Substitutions in an antibody Fv directed at an Acinetobacter toxin protein

The starting design is an antibody Fv modelled against a polymorphic toxin type 46 domain-containing protein from an unclassified Acinetobacter.

Target, possibly a single domain: MIIVPTEIYELIPVGKGAGIVSKATGKVIAKFDDTKQAKKVLENIKVSQEARNASNFDHHKAMDFYIGKVGYSTERARSHVDGIDFNFPVNRTTLKIDEKYVQHIKDGRIGNYFAPVGTPANHLGINPAGRVPITFAPVKETEALKSKAREIVDTWTDPNKPYPAKGDGTQYFVPNKENLKQVK

Starting heavy and light variable domains: VH: QVQLVQSGAEVKKPGSSVKVSCKASGGSISKHGTGWVRQAPGQGLEWVGSVYPLYGLTNYARKFQGRVTITADKSSNIAYMELTSLRFEDTAVYYCARDQGDDDGGGPYPDYTYIDVWGQGTTVTVSS VL: QSALTQPPSASGSPGQSVTISCTGTYNDVGKYQFFSWYQQHAGKVPKLMIFEVSERPSGVPDRFSGSKSGNTASLTVSGLQAEDEADYYCSSWNRRLSALVFGGGTKLTVL

Computed backbone of the complex, before any changes:
């Protein structure tokens, strides 16, 4: 995620039309003969800036969770955050005891990421090869970070057979994974 | 302040089996994996395998597949490693180890592990 | 054969700095291949010195530092002391092997 400083733009008169000017530099970045078109373009710029600012906020919230709540180093936290699709919000939430979740297990290791039952591995940005879906339920309410997994091309499981895992699935990072137990 | 205390030294004949125990105190083995690392005389460290007691899942180095069984008893807080069909080259110090890894549970990036607590080691000598 | 390559030995005089390298041959995600370092004195159990490339556990002096460039990790011991004489092992998870791998070890001698 690249963080870009917020730039403020305004309309100015230019001939019979309008221009869009950077408030910080005074530079006119576009000119239009039709003031109505200039207003539409400026509104589109503002909408794009708001989306970027929201994405930066969610990125910061995720980093704060992994570092501050989980206790990860900055580099370890970045590795987790790089798996998140920041076109969607990131939220702290609580998993309920009457809900079921899945984890796709490889190498005998139970991790901290859980997803709603029925979520395929490739929707979580992971290659299903060698993984077995195991169902879990919380034994008590437990905190989680909710995010959407981003698309990942897995080139490391089999270098001769890259796997494009599409992402888009809801994932929950549960710091206290012991609060979930395997169910049938 | 987790401590891992292992069973005592063993002298075994080729073709026999050994079972080493590892009792944890000051913390539960159910939250993290318990691994086994061996070191032959004058040699480096070699990972044998791990168990993740929450669900009884195991992962063994290929070299030991078929000869090793790693288990954990959550109620007693004891992990075990059994190695069968012993050979002279299995002579080593066997360490139990707390696997403090982040396996991401299938997250997009790194399976990572390290060992933060080591047992005192159990010397296994295979001798005729 | 180890997928992590270390020099078999390193040496330095008291007060100097020594760097031990650890190069992976495994073609993982690269950017997030994490390394740990263990110190082992003769006849003793190994001790974790560095985890997650550069993090020190509580109780490890700050003269021990870790870094990484590409798939090569480095352990630097500054202000070298006699008690630093030991074997040093790097370690990383190898996804292709589905195994925890240790380097062959580096014997550090303090002259």
């Amino acid at each position: 995620m690249i963080i870009v400083p917020t730039e403020i733009y305004e309309l100015i008169p230019v001939g019979k039309g309008a221009g869009i000017v950077s408030k910080a530099t005074g530079k006119v970045i576009a000119k239009f003969d039709d003031t109505k078109q200039a207003k539409k373009v400026l509104e589109n710029i503002k909408v794009s800036q708001e989306a970027r600012n929201a994405s930066n906020f969610d990125h910061h919230k995720a980093m704060d969770f992994y570092i501050g709540k989980v206790g990860y180093s900055t580099e370890r936290a970045r590795s987790h955050v790089d798996g998140i699709d920041f076109n969607f919000p990131v939220n702290r939430t609580t998993l309920k005891i009457d809900e079921k979740y899945v984890q796709h297990i490889k190498d005998g290791r139970i991790g901290n990421y859980f997803a709603p039952v029925g979520t395929p591995a490739n929707h979580l940005g992971i290659n299903p090869a060698g993984r077995v879906p195991i169902t879990f339920a919380p034994v008590k309410e437990t905190e989680a970070l909710k995010s959407k997994a981003r698309e990942i091309v897995d080139t490391w499981t089999d270098p001769n057979k890259p796997y494009p895992a599409k992402g888009d699935g809801t994932q929950y990072f549960v710091p206290n994974k012991e609060n979930l137990k395997q169910v049938k | 302040q987790v401590q891992l205390v292992q069973s005592g030294a063993e002298v075994k004949k080729p073709g026999s089996s050994v079972k080493v125990s590892c009792k944890a105190s000051g913390g539960s083995i159910s939250k993290h994996g318990t691994g086994w690392v061996r070191q032959a005389p004058g040699q480096g460290l070699e990972w044998v395998g791990s168990v993740y007691p929450l669900y009884g899942l195991t992962n063994y180095a290929r070299k030991f597949q078929g000869r090793v069984t790693i288990t954990a008893d959550k109620s007693s807080n004891i992990a075990y490693m059994e190695l069968t069909s012993l050979r002279f080259e299995d002579t080593a110090v066997y360490y139990c180890a707390r696997d403090q890894g982040d396996d991401d549970g299938g997250g997009p990036y790194p399976d990572y592990t390290y060992i933060d607590v080591w047992g005192q080691g159990t010397t296994v000598t295979v001798s005729s | 054969q180890s997928a992590l390559t270390q020099p078999p030995s390193a040496s330095g005089s008291p007060g100097q700095s020594v760097t031990i390298s650890c190069t992976g041959t495994y073609n993982d995600v690269g950017k997030y291949q994490f390394f740990s370092w263990y110190q082992q004195h003769a006849g003793k159990v190994p001790k974790l010195m560095i985890f997650e490339v550069s993090e020190r556990p509580s109780g490890v002096p700050d003269r021990f530092s870790g870094s990484k460039s590409g798939n090569t990790a480095s352990l630097t011991v500054s202000g070298l002391q006699a008690e630093d004489e030991a074997d040093y092992y790097c370690s990383s998870w190898n996804r292709r092997l589905s195994a925890l791998v240790f380097g062959g070890g580096t014997k550090l001698t303090v002259l």

Binder residues carry H: or L: for the heavy or light chain, target residues are unprefixed, and numbering is sequential along each chain. All structures and outcomes here are computed, so effects on binding are informed estimates rather than measurements.

CDR-H2 lies against the target loop from Asp107 to Ile110. CDR-H3 reaches between this loop and the helix bearing Arg76, Ser79 and His80. The light chain also meets that helix and extends to Trp156 and Pro159. Each design is compared with the baseline, the best design so far.

1. With H:L54R in CDR-H2 and H:D104S in CDR-H3, the design ranks far lower. H:Leu54 has no stable contact in the baseline, whereas H:Asp104 hydrogen-bonds to His80 and rests against Tyr113. Serine may be too short here, but the variant cannot be placed reliably and neither substitution is isolated.

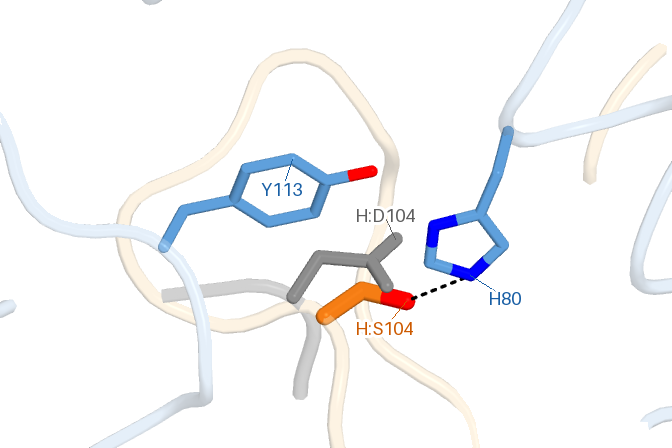
H:D104S beside His80 and Tyr113, with the old side chain gray, the new one orange and target residues blue. Here and below, any dashes link polar atoms that lie close in one sampled model; the description keeps to bonds found in a majority of the models.

2. The CDR-H3 pair H:G101S and H:D102Y ranks far below the baseline. H:Gly101 only grazes Arg109, while H:Asp102 forms a salt bridge with Arg76 that tyrosine cannot reproduce. With no dependable binding mode predicted, either lost charge or added bulk could be responsible.

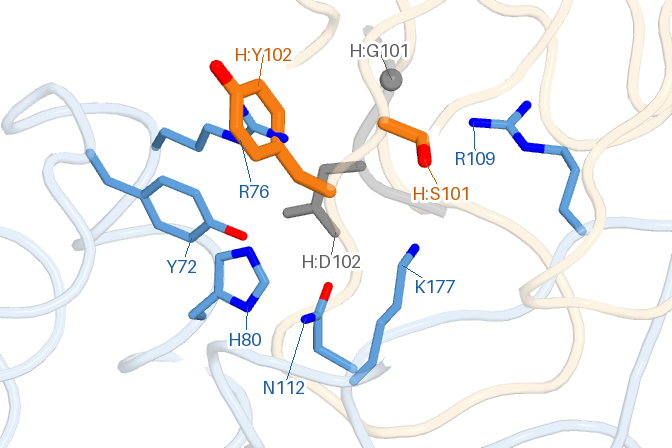
H:G101S and H:D102Y overlaid on the earlier pose, near Arg76, His80 and Arg109.

3. H:T58A leaves the ranking essentially unchanged and is not retained. This CDR-H2 threonine brushes Asp107 and Gly108, and alanine still brushes Asp107, suggesting that the side chain contributes little.

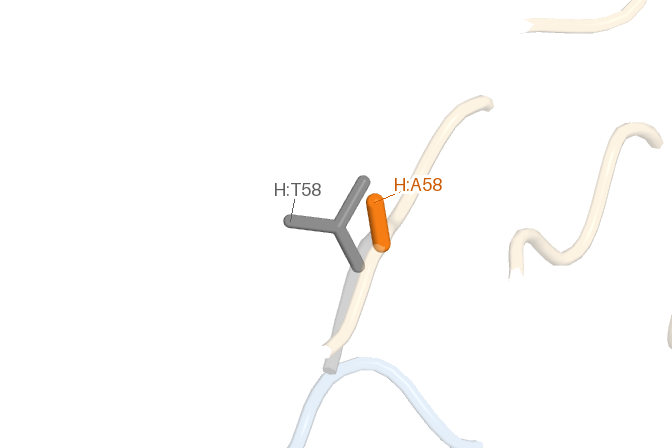
H:T58A, with no target residue close enough to be drawn.

4. The design carrying H:Y55F ranks higher and becomes the baseline. In CDR-H2, tyrosine packs against Ile110 and Phe136 and hydrogen-bonds to the Leu180 backbone. Phenylalanine gives up that bond but keeps the packing and adds Ile134 and Gln182, so this largely nonpolar patch seems to prefer a ring without the hydroxyl. Elsewhere, H:Thr113 gains a hydrogen bond to Arg109, while H:Asp104 loses its bond to His80.

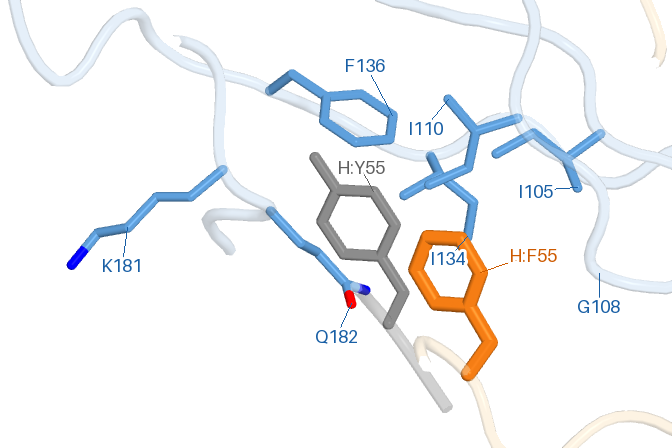
H:Y55F among Ile110, Ile134, Phe136 and Gln182.

5. Combining H:G101E with L:S98R gives a far lower rank. In the baseline, H:Gly101 lies at the edge of Arg109, and L:Ser98 of CDR-L3 skirts Lys106 and Asp107. Both replacements are larger and charged and may crowd this loop, though the resulting model is too uncertain to tell.

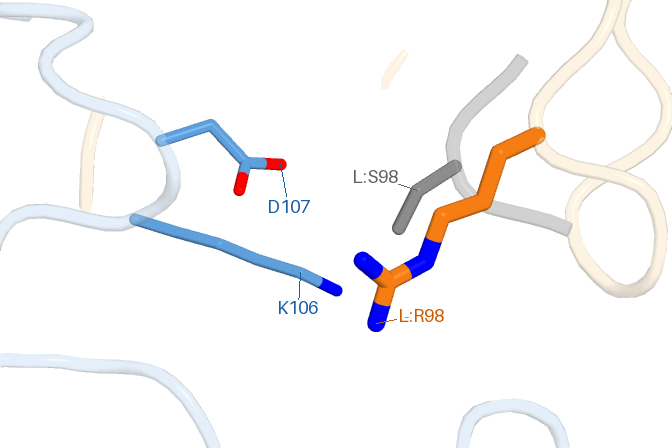
L:S98R beside Lys106 and Asp107.

6. H:F55W together with H:G101V ranks much lower, with no trustworthy placement. Tryptophan may overfill the patch at Ile110, Ile134 and Phe136. However, serine, glutamate and valine at H:101 have each accompanied a large drop, hinting that glycine's small size or backbone freedom matters, although none is tested alone.

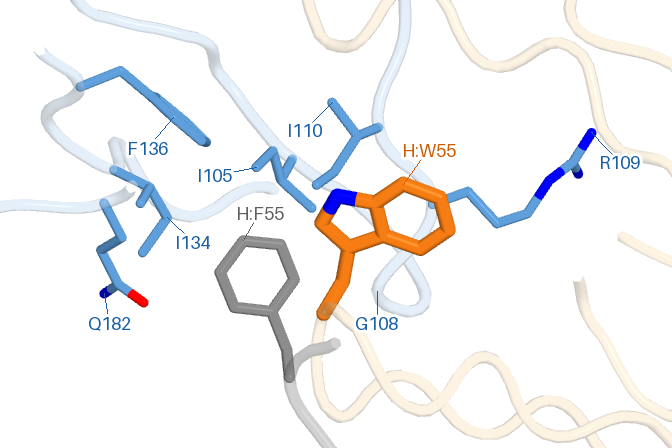
H:F55W overlaid on the earlier pose, near Ile110, Ile134 and Phe136.

7. H:D111W, in CDR-H3, ranks far lower. Aspartate makes only glancing contact with Arg109, whereas tryptophan packs against it. Meanwhile L:Trp93 loses Arg109, H:Phe55 loses Phe136, and H:Tyr109 loses its hydrogen bond to Gln171. The bulky ring appears to win a local contact at its neighbours' expense, and also removes a negative charge near arginine.

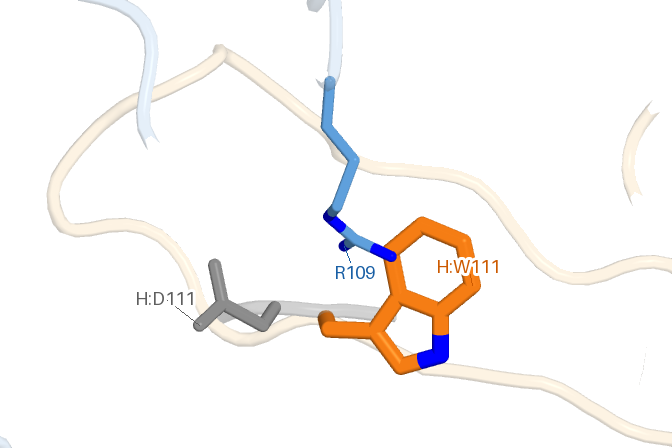
H:D111W next to Arg109.

8. A far lower rank follows H:D103R with H:D111G, and no credible pose emerges. Baseline H:Asp103 lies against Arg109 and shares a backbone hydrogen bond with Gly111, with H:Asp111 also bordering Arg109. Removing both acids and adding a positive charge plausibly repels this basic surface, but the individual effects are unresolved.

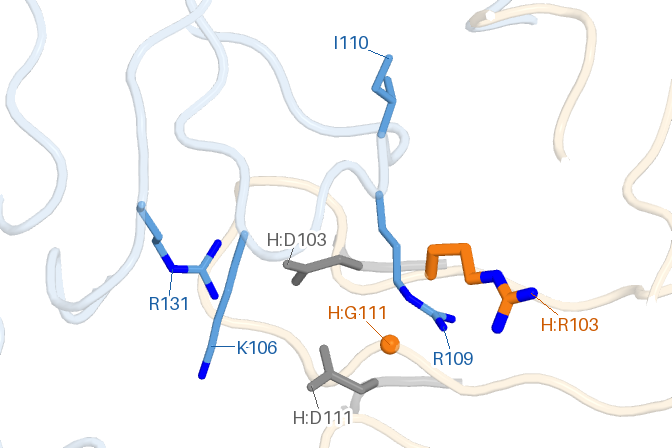
H:D103R and H:D111G near Lys106, Arg109 and Arg131.

9. With L:R95M in CDR-L3, the design ranks lower. Methionine packs against Trp156 as arginine does, and its backbone gains a hydrogen bond to Lys106. Yet H:Asp104 and H:Tyr109 lose Tyr113, and H:Asp103 loses its backbone bond to Gly111. Arginine may suit the aromatic ring better through a cation–π interaction, or help position CDR-H3.

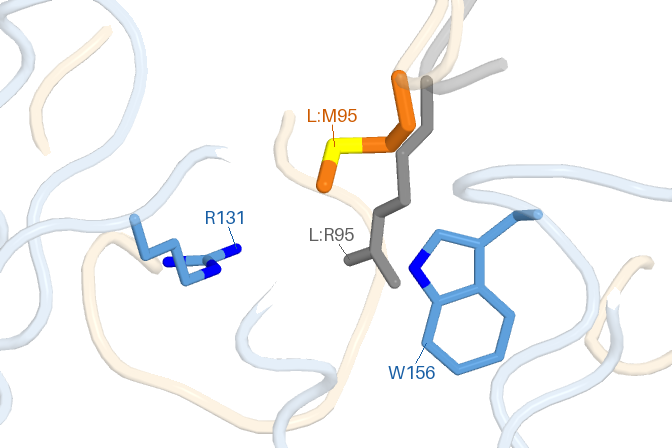
L:R95M near Arg131 and Trp156.

10. The pair H:L57M and H:D104N ranks higher, and both enter the baseline. In CDR-H2, leucine contacts Gly108, while the longer, flexible methionine also reaches Ile110. Asparagine preserves aspartate's packing against Tyr113 without the charge. Either substitution could account for the improvement.

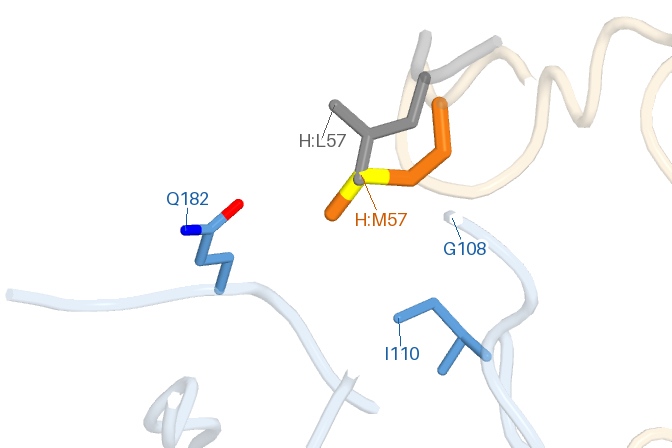
H:L57M near Gly108 and Ile110, with the old binder overlaid on the new pose.

11. H:L54N ranks below the baseline. Leucine by now rests against Lys177 and Glu178, whereas asparagine merely brushes Lys181. New salt bridges from H:Asp102 to Lys177 and H:Asp103 to Arg131 do not compensate. Leucine probably suits the hydrocarbon portions of Lys177 and Glu178 better than a polar group does.

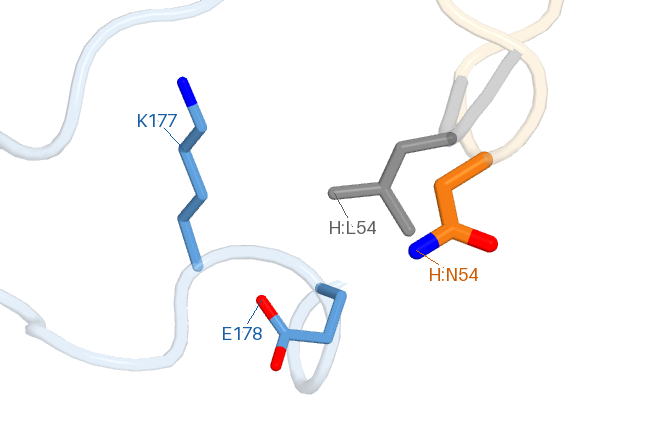
H:L54N beside Lys177 and Glu178.

12. The design with H:Y52N ranks lower. This CDR-H2 tyrosine packs against Arg109, but asparagine holds no lasting contact, and H:Leu54 loses Lys177. The aromatic ring likely offers arginine a broad surface that a short amide cannot.

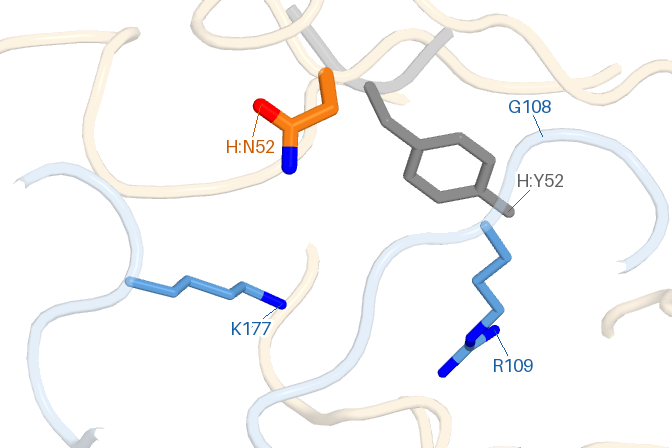
H:Y52N near Gly108, Arg109 and Lys177.

13. L:Y32S ranks about level with the baseline and is not carried forward. The CDR-L1 tyrosine, initially against Ser79 and Asp82, now only grazes Arg150, and serine makes no stable contact. Little seems to depend on the ring in this pose, though a new hydrogen bond from H:Tyr112 to His80 may offset its loss.

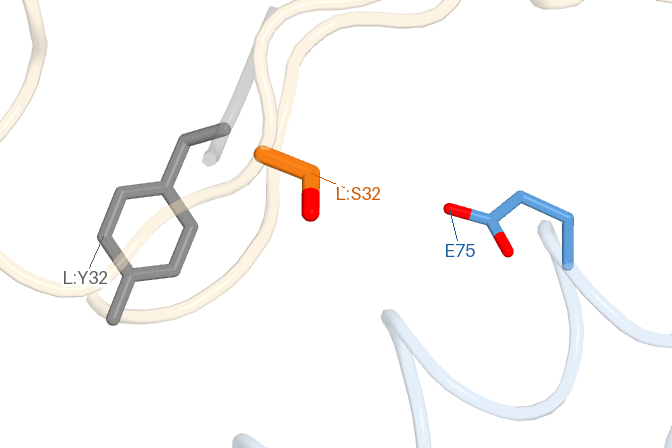
L:Y32S near Glu75, with the old binder overlaid on the new pose.

14. Introducing H:G107D into CDR-H3 lowers the rank. Glycine lightly touches a mostly nonpolar surface including Leu124, Ile126 and Ile152. Aspartate meets Tyr113 instead, while H:Gly105 loses its backbone hydrogen bond to Arg131 and H:Tyr109 its packing against Gln171. A charged side chain here probably displaces the loop.

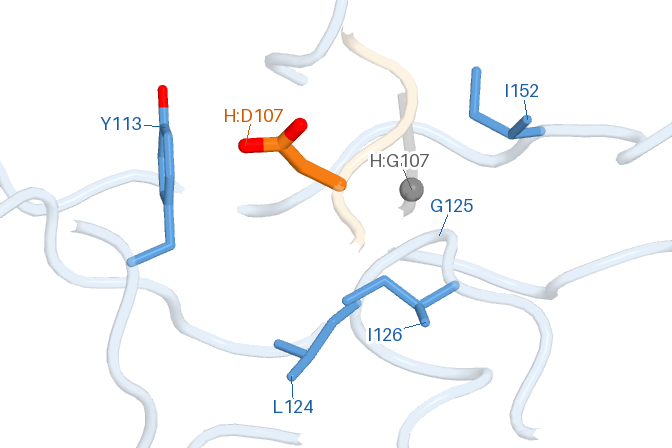
H:G107D among Tyr113, Leu124, Ile126 and Ile152.

15. H:P108G ranks higher and joins the baseline. Proline packs against Gly83, Gly125, Arg150 and Ile152, whereas glycine only skims Ser79, Gly83 and Ile152, so local contacts do not explain the gain. A more flexible CDR-H3 may let the Fv settle differently: H:Tyr112 now packs against His80, and L:Asp28 hydrogen-bonds to Thr155.

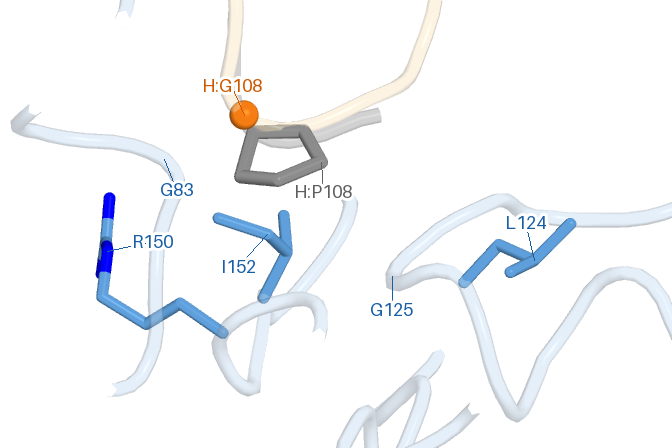
H:P108G near Gly83, Gly125, Arg150 and Ile152.

16. With H:N104G, the design ranks far lower. Asparagine packs against Gly111 and Tyr113, and its backbone hydrogen-bonds to Arg131. Glycine keeps none of this, and hydrogen bonds from H:Gly105 to Arg131 and H:Tyr112 to Ser79 also disappear. A side chain of about asparagine's size appears to anchor the loop, consistent with aspartate being tolerated and the serine-containing design faring poorly.

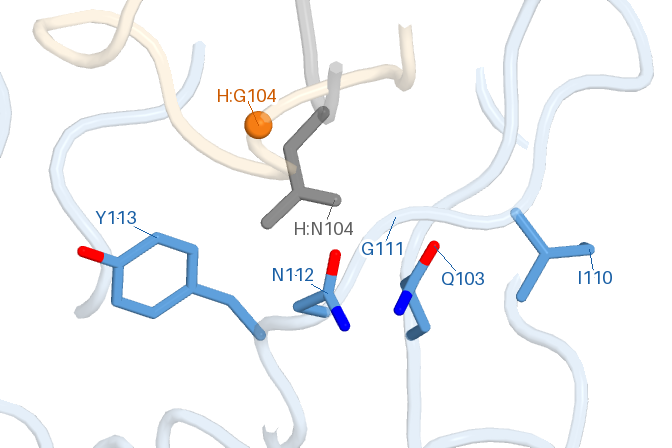
H:N104G near Gly111, Asn112 and Tyr113.

The best design overall is design 15, which carries H:Y55F, H:L57M, H:D104N and H:P108G. It ranks far higher than the start, and its interface is predicted with confidence.

Final sequences: VH: QVQLVQSGAEVKKPGSSVKVSCKASGGSISKHGTGWVRQAPGQGLEWVGSVYPLFGMTNYARKFQGRVTITADKSSNIAYMELTSLRFEDTAVYYCARDQGDDNGGGGYPDYTYIDVWGQGTTVTVSS VL: QSALTQPPSASGSPGQSVTISCTGTYNDVGKYQFFSWYQQHAGKVPKLMIFEVSERPSGVPDRFSGSKSGNTASLTVSGLQAEDEADYYCSSWNRRLSALVFGGGTKLTVL

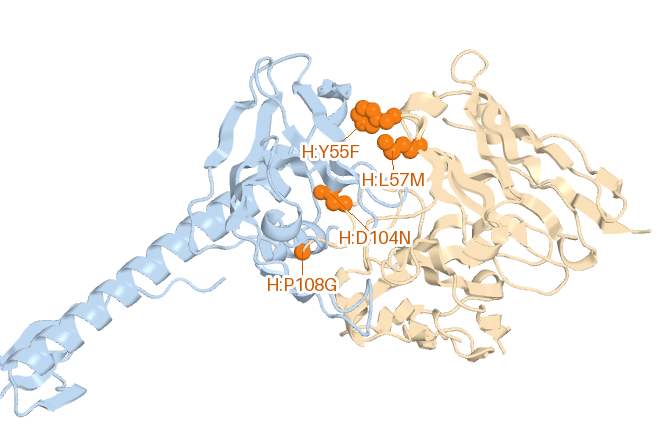
The final complex, with the target pale blue, the binder pale orange and side chains differing from the start as orange spheres.

In CDR-H2, the predictions favor aromatic and nonpolar side chains: tyrosine at H:52 against Arg109, leucine at H:54 against Lys177 and Glu178, and phenylalanine at H:55 against Ile110 and Phe136. Methionine at H:57 extends this packing, although its benefit is not separated from that of H:Asn104.

In CDR-H3, they favor a medium-sized polar residue at H:104 against Tyr113, and glycine at H:107 and H:108. Less direct evidence supports glycine at H:101 and acids at H:102, H:103 and H:111, facing Arg76 and Arg109. In the light chain, arginine at L:95 is preferred to methionine beside Trp156. H:Tyr109, H:Tyr112, L:Phe34, L:Glu52 and L:Trp93 also carry the modelled interface but remain untested.

The predictions disfavor asparagine at H:52 or H:54, glycine at H:104, aspartate at H:107 and tryptophan at H:111. For this target, they favor side chains that leave the surrounding CDR-H3 contacts intact over those that merely add a contact of their own.